# Shaping a minibinder against a GFA family protein

A tryptophan, with its broad indole ring, sits in a loop of the target, a GFA family protein from Pseudomonadota. The site around it combines hydrophobic strand residues with polar loops and arginines. The binder is an 81-residue miniprotein. All structures and binding outcomes here are computed; none is measured.

Target: MEQAMNAIEGGCACGAVRYRSNSAPVFSLHCHCRQCQRISGTGHASLFGLPAASVVMTGDLKLHQLIADSGNRVSAGFCPQCGNPVMKRSSGHPDLLFLHAATLDDPAQFKADRVVWSASRPPWDHIDPDLPCD

Starting binder: SSLFSREGMSDEFRRLLYKVIAVEGMGGDEYGEPADKEEVKREVVEAAKDDPEFMERFLEVLSRYFSEFARELEELWRERQ

The two are predicted to dock like this:
């Protein structure tokens, strides 16, 4: 039997927003920057990147616009029915879509490669000491 | 494999790639030190200074999804040659 490629599938807590892609992640990371903390509701965001063109998304996201320290425009997409953060885009990478790992149907599909903005980690949010940092 | 695969790249190369992701894609610290794209570009140029293949490879990897950053980095690299 040929082994199936595992599609990446996920969505918000209430199911109104769903996504699917057959692409492997371009990157996977934990970010401790303050914006990521506020958006995720804990001490970091766990994010993976997919080619935007590879993602089929259904349902209506609402976008919250932010200005990054870099000056780039960042769009944080969330489900307006349940509030769940789902995705993020930046004007710095218009062809990438960042997805919150917590929205994966199978959370084990996410494995972070690196921690960024590690200096901003709150004291109560523990990181895997074996992960390389920025 | 993916552009940011663990295989075939040094830790320094991956660290700098993730610094580009961080400065270009993440919101940053409203109350901390701001990200600095120019500092990241200078750091890459310094890492490549004795290894021009590093710069060629780095620009190739960036060109798919970070094309504007890649063009700016290449301009800085050419100015320093």
């Amino acid at each position: 039997m040929e082994q199936a490629m595992n599609a990446i599938e996920g969505g918000c807590a209430c199911g109104a927003v769903r996504y699917r892609s057959n692409s492997a992640p371009v990157f996977s990371l934990h970010c401790h920057c303050r914006q990521c903390q506020r958006i995720s509701g804990t001490g970091h965001a766990s994010l993976f990147g997919l080619p935007a063109a590879s993602v089929v998304m259904t349902g209506d996201l609402k976008l919250h616009q932010l200005i990054a320290d870099s000056g780039n425009r960042v769009s944080a997409g969330f489900c307006p029915q349940c509030g769940n953060p789902v995705m993020k885009r930046s004007s710095g990478h218009p062809d990438l879509l960042f997805l919150h790992a917590a929205t994966l149907d199978d959370p084990a599909q996410f494995k972070a490669d690196r921690v960024v903005w590690s200096a901003s980690r709150p004291p109560w949010d523990h990181i895997d000491p074996d992960l390389p940092c920025d | 494999s993916s552009l940011f695969s663990r295989e075939g790249m040094s830790d320094e190369f991956r660290r700098l790639l993730y610094k580009v992701i961080a400065v270009e894609g993440m919101g940053g610290d409203e109350y901390g030190e701001p990200a600095d794209k120019e500092e990241v570009k200078r750091e890459v140029v310094e890492a490549a200074k004795d290894d021009p293949e590093f710069m060629e490879r780095f620009l190739e990897v960036l060109s798919r999804y970070f094309s504007e950053f890649a063009r700016e980095l290449e301009e800085l690299w050419r100015e320093r040659q």

Each step mutates the parent, the best binder so far, which is replaced only when a variant improves on it.

## Step 1: Tyr18Phe and Ile21Leu

The Tyr18Phe/Ile21Leu variant is predicted to bind about as well as the parent. In the binder's first helix, Phe18 loses the hydroxyl that bonds to target Asp113 but still packs against target Phe27, Leu29, Arg114 and Val116. Leu21 extends its reach from target Phe27 to Leu29 and Phe98, which may compensate.

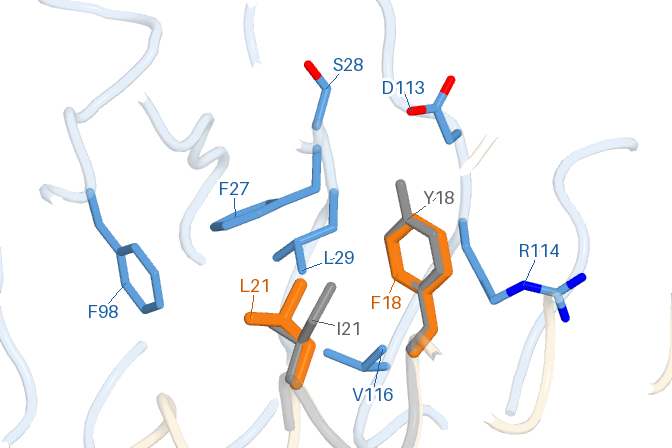
Tyr18Phe and Ile21Leu near target Phe27, Leu29, Phe98 and Asp113, with old side chains gray, new ones orange and target residues blue. Each close-up shows one of several predicted models, with close polar atoms joined by dashes; the text goes by what most predictions agree on, which may be fewer bonds.

## Step 2: Arg15Lys and Phe66Val

The prediction suggests that Arg15Lys with Phe66Val leaves affinity where it was. Lys15, also in the first helix, stays against target Arg114 and brings its positive charge to target Asp134. In a binder loop, the smaller Val66 keeps target His93 but loses Leu96, apparently a tolerable loss here.

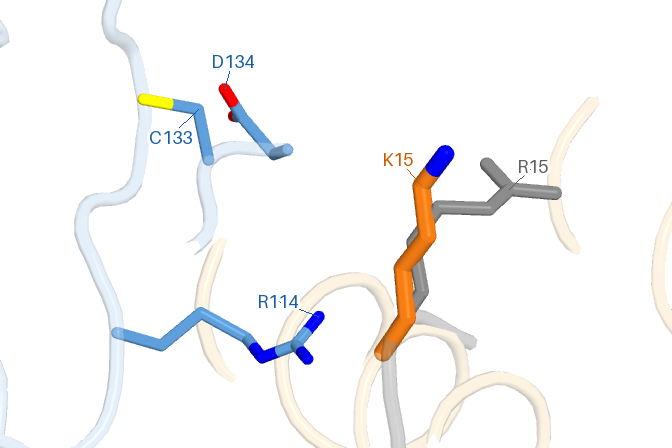
Arg15Lys beside target Arg114, Cys133 and Asp134.

## Step 3: Tyr18Leu and Asp29Glu

As for Tyr18Leu with Asp29Glu, the binder is predicted to bind worse. Leu18 gives up target Phe27, Leu29 and Asp113 for Cys133 and Asp134. In the binder's long loop, the longer Glu29 loses aspartate's packing and hydrogen bond with target Arg34. Either loss could be responsible.

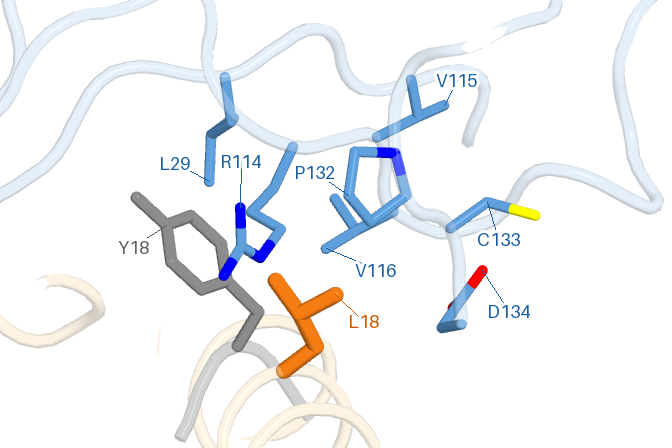
Tyr18Leu with target Leu29, Arg114, Val116 and Asp134.

## Step 4: Asp29Asn and Tyr65Asn

Asp29Asn with Tyr65Asn renders the binder less potent in the model. Neutral Asn29 loses hydrogen bonds to target Ser120 and the Arg34 backbone. In the third helix, Tyr65 covers target Val26, Pro51, Asp95 and Leu96, whereas the small, polar Asn65 reaches only Leu96.

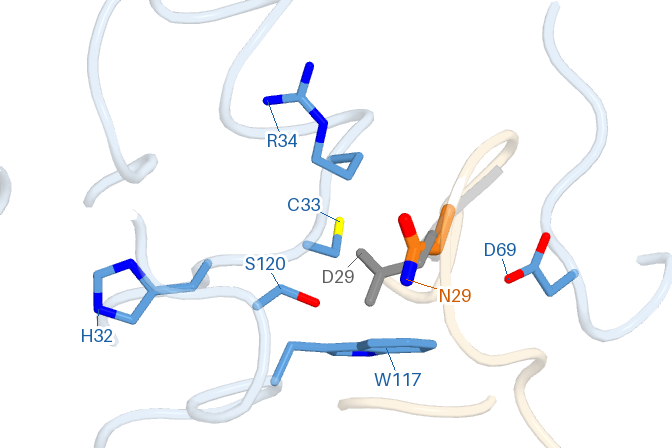
Asp29Asn near target Arg34, Asp69, Trp117 and Ser120.

## Step 5: Glu24Ile and Phe66Leu

For Glu24Ile with Phe66Leu, the model predicts severely impaired binding. No reliable complex emerges, so there are no new contacts to interpret. The parent's Glu24 bonds through its backbone to target Asn72 and Ser90, and a branched isoleucine might disturb this end of the first helix. Leu66 cannot be excluded as a cause.

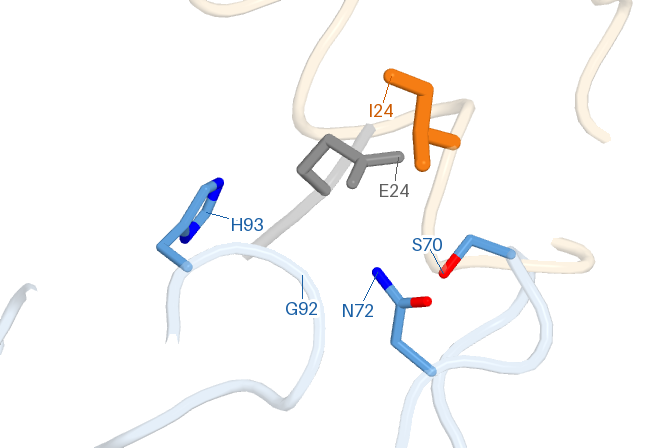
Glu24Ile, laid onto the parent's pose, near target Ser70, Asn72, Gly92 and His93.

## Step 6: Glu43Gln and Tyr65Phe

Once Glu43Gln and Tyr65Phe are introduced, predicted binding is neither tighter nor weaker. Position 43, in the binder's second helix, has no lasting target contact in either form. Phe65 covers the same patch as tyrosine, suggesting that the hydroxyl is dispensable.

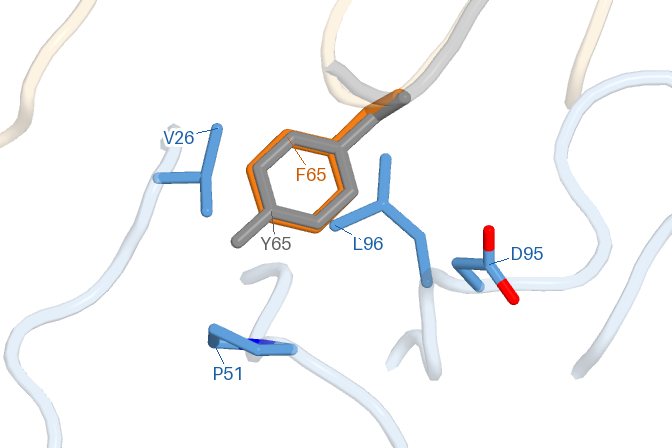
Tyr65Phe against target Val26, Pro51, Asp95 and Leu96.

## Step 7: Glu30Gln and Glu33Ala

The Glu30Gln/Glu33Ala variant is expected to bind about as well as the parent. Both loop glutamates only graze the target, which probably explains why their charges can go. Gln30 gains a backbone hydrogen bond to target Asp69, without evident benefit.

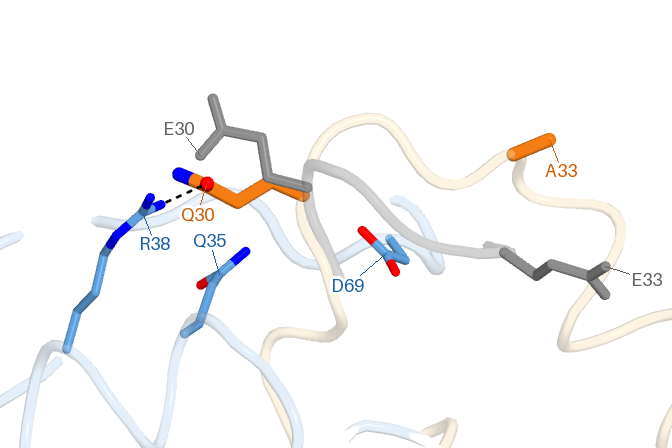
Glu30Gln and Glu33Ala near target Gln35, Arg38 and Asp69.

## Step 8: Arg15Ile and Tyr18Phe

It would seem that Arg15Ile with Tyr18Phe lowers predicted affinity. Ile15 scarcely reaches target Arg114, and Phe18 now holds only target Arg114 and Val116. The same ring keeps its wider packing in step 1, so its fit seems to depend on its neighbors.

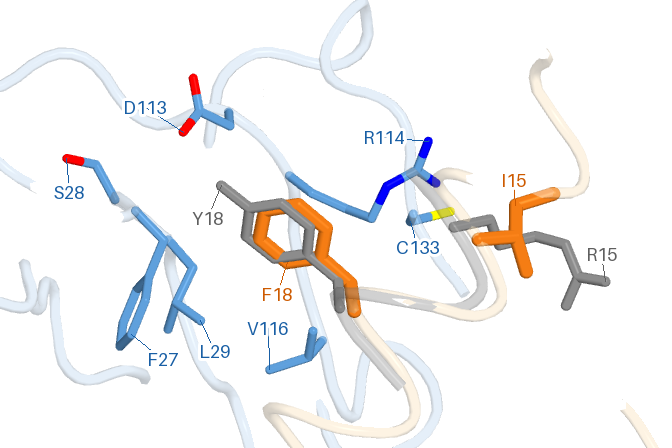
Arg15Ile and Tyr18Phe near target Phe27, Leu29, Arg114 and Val116.

## Step 9: Asp11Glu and Gly25Ser

As for Asp11Glu with Gly25Ser, the binder is predicted to bind better, and it becomes the parent. Glu11 preserves the first helix's salt bridge to target Arg114. At that helix's end, Gly25 only brushes the target, but Ser25 hydrogen-bonds to target His93, packs against Phe98 and bonds through its backbone to Lys88. Serine is the likelier contributor, though the pair is not separated.

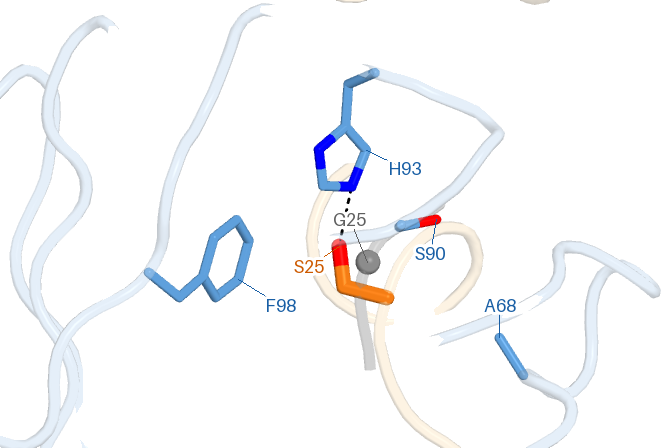
Gly25Ser among target Ala68, Ser90, His93 and Phe98.

## Step 10: Glu24Tyr and Gly27Phe

Glu24Tyr with Gly27Phe renders the binder less potent in the model. Tyr24 loses the hydrogen bonds to target Asn72. In the loop, Phe27 packs against target Gln35, Ile39, Leu66 and Val74, among others, but glycine's backbone bond to Gln35 disappears, as do nearby backbone bonds to target Asp69 and Ser70. The added bulk may displace the loop.

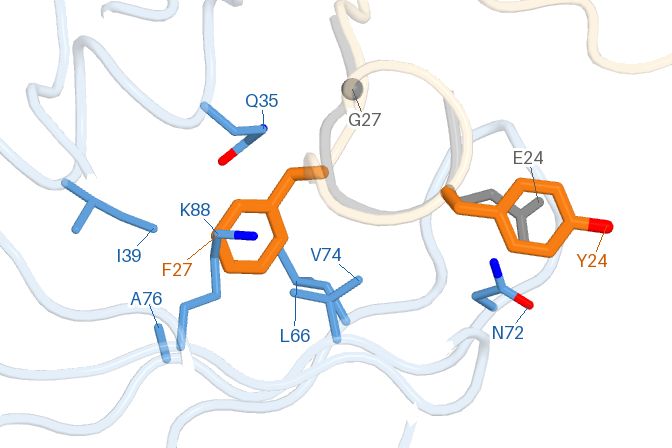
Glu24Tyr and Gly27Phe near target Gln35, Ile39, Asn72 and Val74.

## Step 11: Arg15Leu and Tyr65Trp

For Arg15Leu with Tyr65Trp, the model predicts impaired binding. Leu15 packs against target Arg114 and Asp134, which arginine only skims in this parent, and Trp65 retains all of tyrosine's partners. The contacts do not explain the decline.

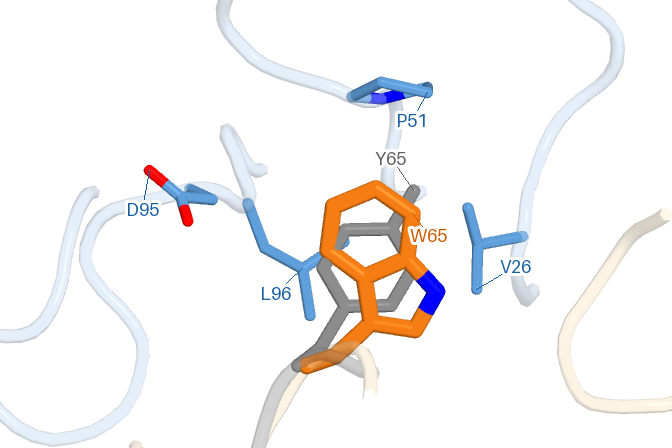
Tyr65Trp against target Val26, Pro51, Asp95 and Leu96.

## Step 12: Ser2Ile and Tyr65Lys

Once Ser2Ile and Tyr65Lys are introduced, predicted binding becomes far weaker. The binder's position 2 remains marginal, near target Pro25. Lys65 keeps target Val26 and Leu96 but loses Pro51 and Asp95. A flexible, charged chain is probably a poor substitute for a ring on this largely nonpolar patch.

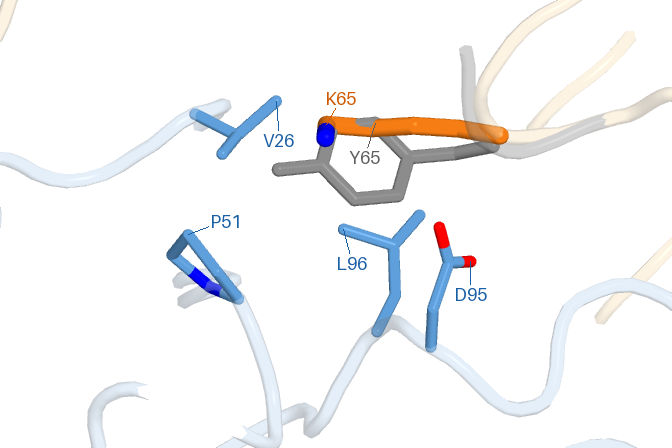
Tyr65Lys near target Val26, Pro51, Asp95 and Leu96.

## Step 13: Ile21Phe and Gly28His

The Ile21Phe/Gly28His variant is predicted to bind less avidly than the parent. Phe21 adds target Leu29, and His28 adds packing on target Cys33, Arg34 and Trp117 and hydrogen bonds to Asp69 and Ser120. However, binder Met26 leaves target Leu29 and Phe98, and binder Ser25 loses target Lys88. The larger residues may crowd out established interactions.

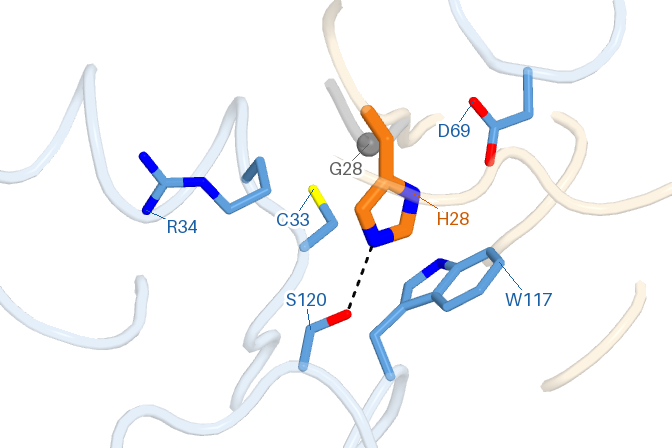
Gly28His among target Cys33, Arg34, Asp69, Trp117 and Ser120.

## Step 14: Met26Tyr and Glu33Tyr

The prediction suggests that Met26Tyr with Glu33Tyr leaves affinity lower. The loop's Met26 lies among target Leu29, Cys31, Cys33, Lys88 and Phe98. Tyr26 loses target Leu29 while adding Cys36, Leu47 and Trp117, and Tyr33 packs on target Trp117 and Ala119. Despite these additions, a rigid ring may suit the pocket less well than pliable methionine.

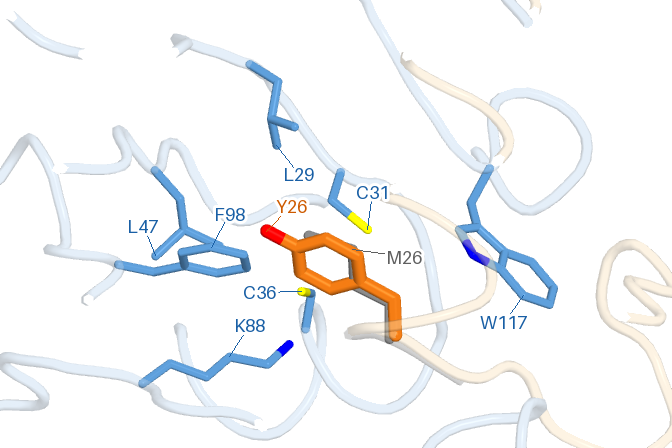
Met26Tyr among target Leu29, Cys31, Leu47, Phe98 and Trp117.

## Step 15: Tyr18Met and Ala22Met

As for Tyr18Met with Ala22Met, the binder is predicted to bind worse. Met18 loses target Phe27 and Asp113, echoing leucine's losses and suggesting that a ring fits best. Met22, a helical turn away, extends beyond target Val116 to Trp117 and Asp134, apparently without making up the difference.

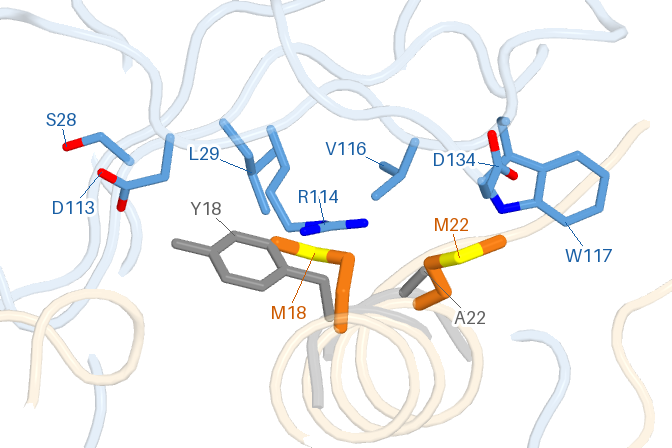
Tyr18Met and Ala22Met near target Leu29, Asp113, Val116 and Trp117.

## Step 16: Glu11Lys and Tyr18Phe

Glu11Lys with Tyr18Phe renders the binder less potent in the model. Lys11 replaces the salt bridge to target Arg114 with a like charge. Phe18 keeps its packing but lacks the hydrogen bond to target Asp113. Since step 1 tolerates that loss, the charge reversal is the stronger suspect.

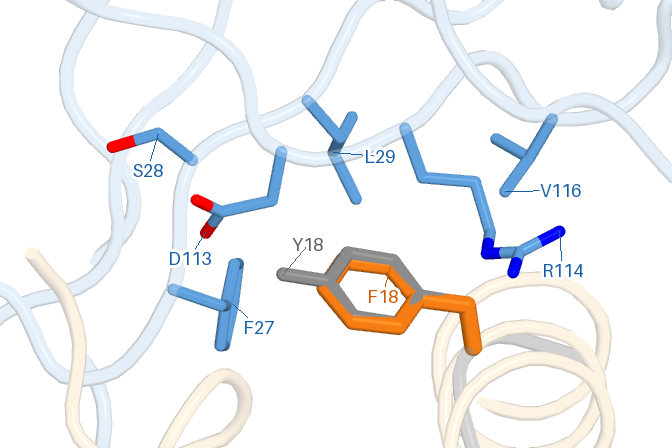
Tyr18Phe with target Phe27, Leu29, Asp113, Arg114 and Val116.

## Step 17: Arg14Leu and Phe66Val

For Arg14Leu with Phe66Val, the model predicts impaired binding. The first helix's position 14 only grazes target Arg114 either way. Val66 loses target Leu96 and, unlike in step 2, hardly reaches His93. Binder Ser25 and Met26 also slip off target Phe98, so the cost may be spread across the interface.

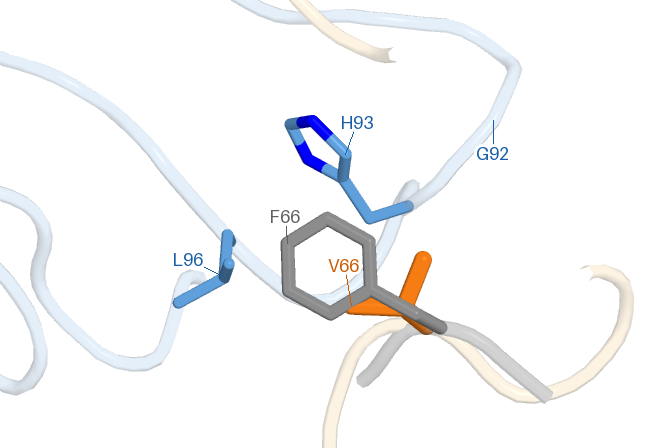
Phe66Val near target Gly92, His93 and Leu96.

## Step 18: Ser25Gly and Gly27Ala

Once Ser25Gly and Gly27Ala are introduced, predicted binding becomes weaker. Gly25 surrenders serine's interactions with target Lys88, His93 and Phe98. Ala27 packs on target Gln35, and its backbone bonds to target Asp69 instead of Gln35. This supports a role for serine without isolating it.

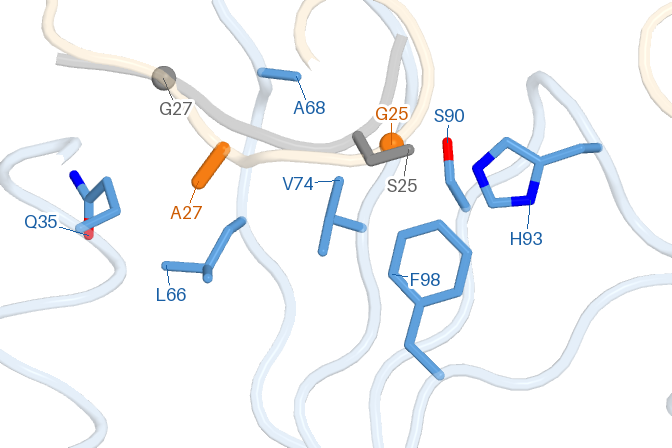
Ser25Gly and Gly27Ala near target Gln35, Val74, His93 and Phe98.

## Step 19: Gly32Glu and Ala35Met

The Gly32Glu/Ala35Met variant is predicted to bind more avidly than the parent, and replaces it. Where glycine makes only glancing contact, Glu32 packs on target Arg34 and hydrogen-bonds to Ser120, placing an acid by a positive charge. Met35 keeps alanine's backbone bond to target Asp69 and adds packing on Asp69 and Trp117. Both loop mutations may contribute.

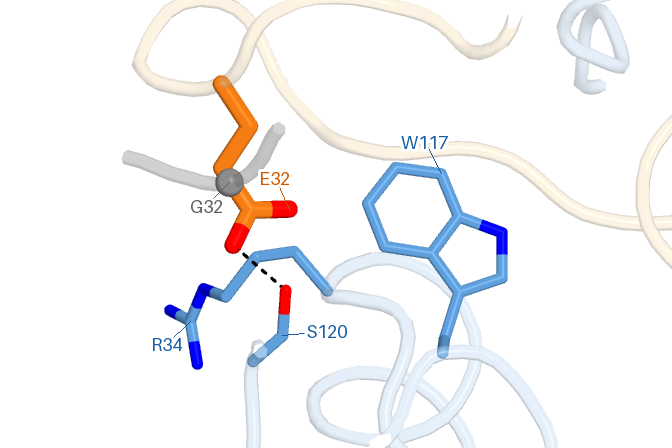
Gly32Glu beside target Arg34, Trp117 and Ser120.

## The resulting design

The best design carries Asp11Glu, Gly25Ser, Gly32Glu and Ala35Met. It has a confidently modelled interface and is predicted to bind better than the starting binder.

Final binder: SSLFSREGMSEEFRRLLYKVIAVESMGGDEYEEPMDKEEVKREVVEAAKDDPEFMERFLEVLSRYFSEFARELEELWRERQ

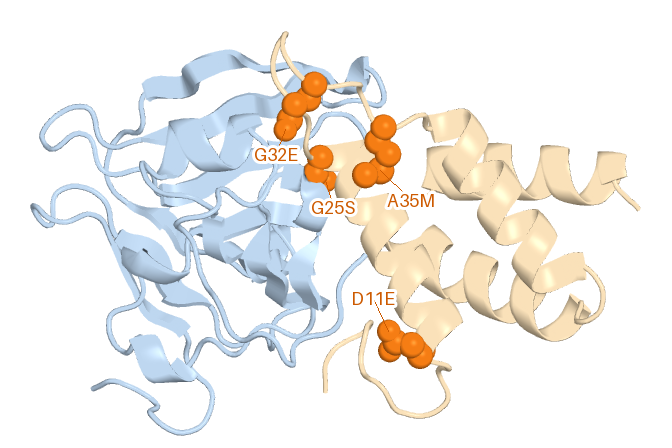
The whole final complex, with the target pale blue, the binder pale orange and side chains that differ from the start as orange spheres.

## What this target wants

Because the mutations come in pairs, preferences at single positions remain inferences. Along the binder's first helix, the predictions favor an acid at 11 facing target Arg114, a long basic residue at 15, tyrosine at 18 and an aliphatic residue at 21 against target Phe27. They also favor keeping Glu24 by target Asn72 and placing serine at 25 by target His93 and Phe98.

In the binder's long loop, they favor methionine at 26 and glycines at 27 and 28, where the backbone makes the hydrogen bonds. Asp29 and Glu32 suit the region around target Arg34, and Met35 suits target Trp117. Farther along the binder, tyrosine or phenylalanine at 65 covers target Val26, Pro51 and Leu96, with phenylalanine the safer choice at 66.

The predictions argue against a positive charge at binder position 11, nonaromatic residues at 18 or 65, and extra bulk at 26 to 28. Added contacts appear most useful where they leave the existing packing and backbone hydrogen bonds largely in place.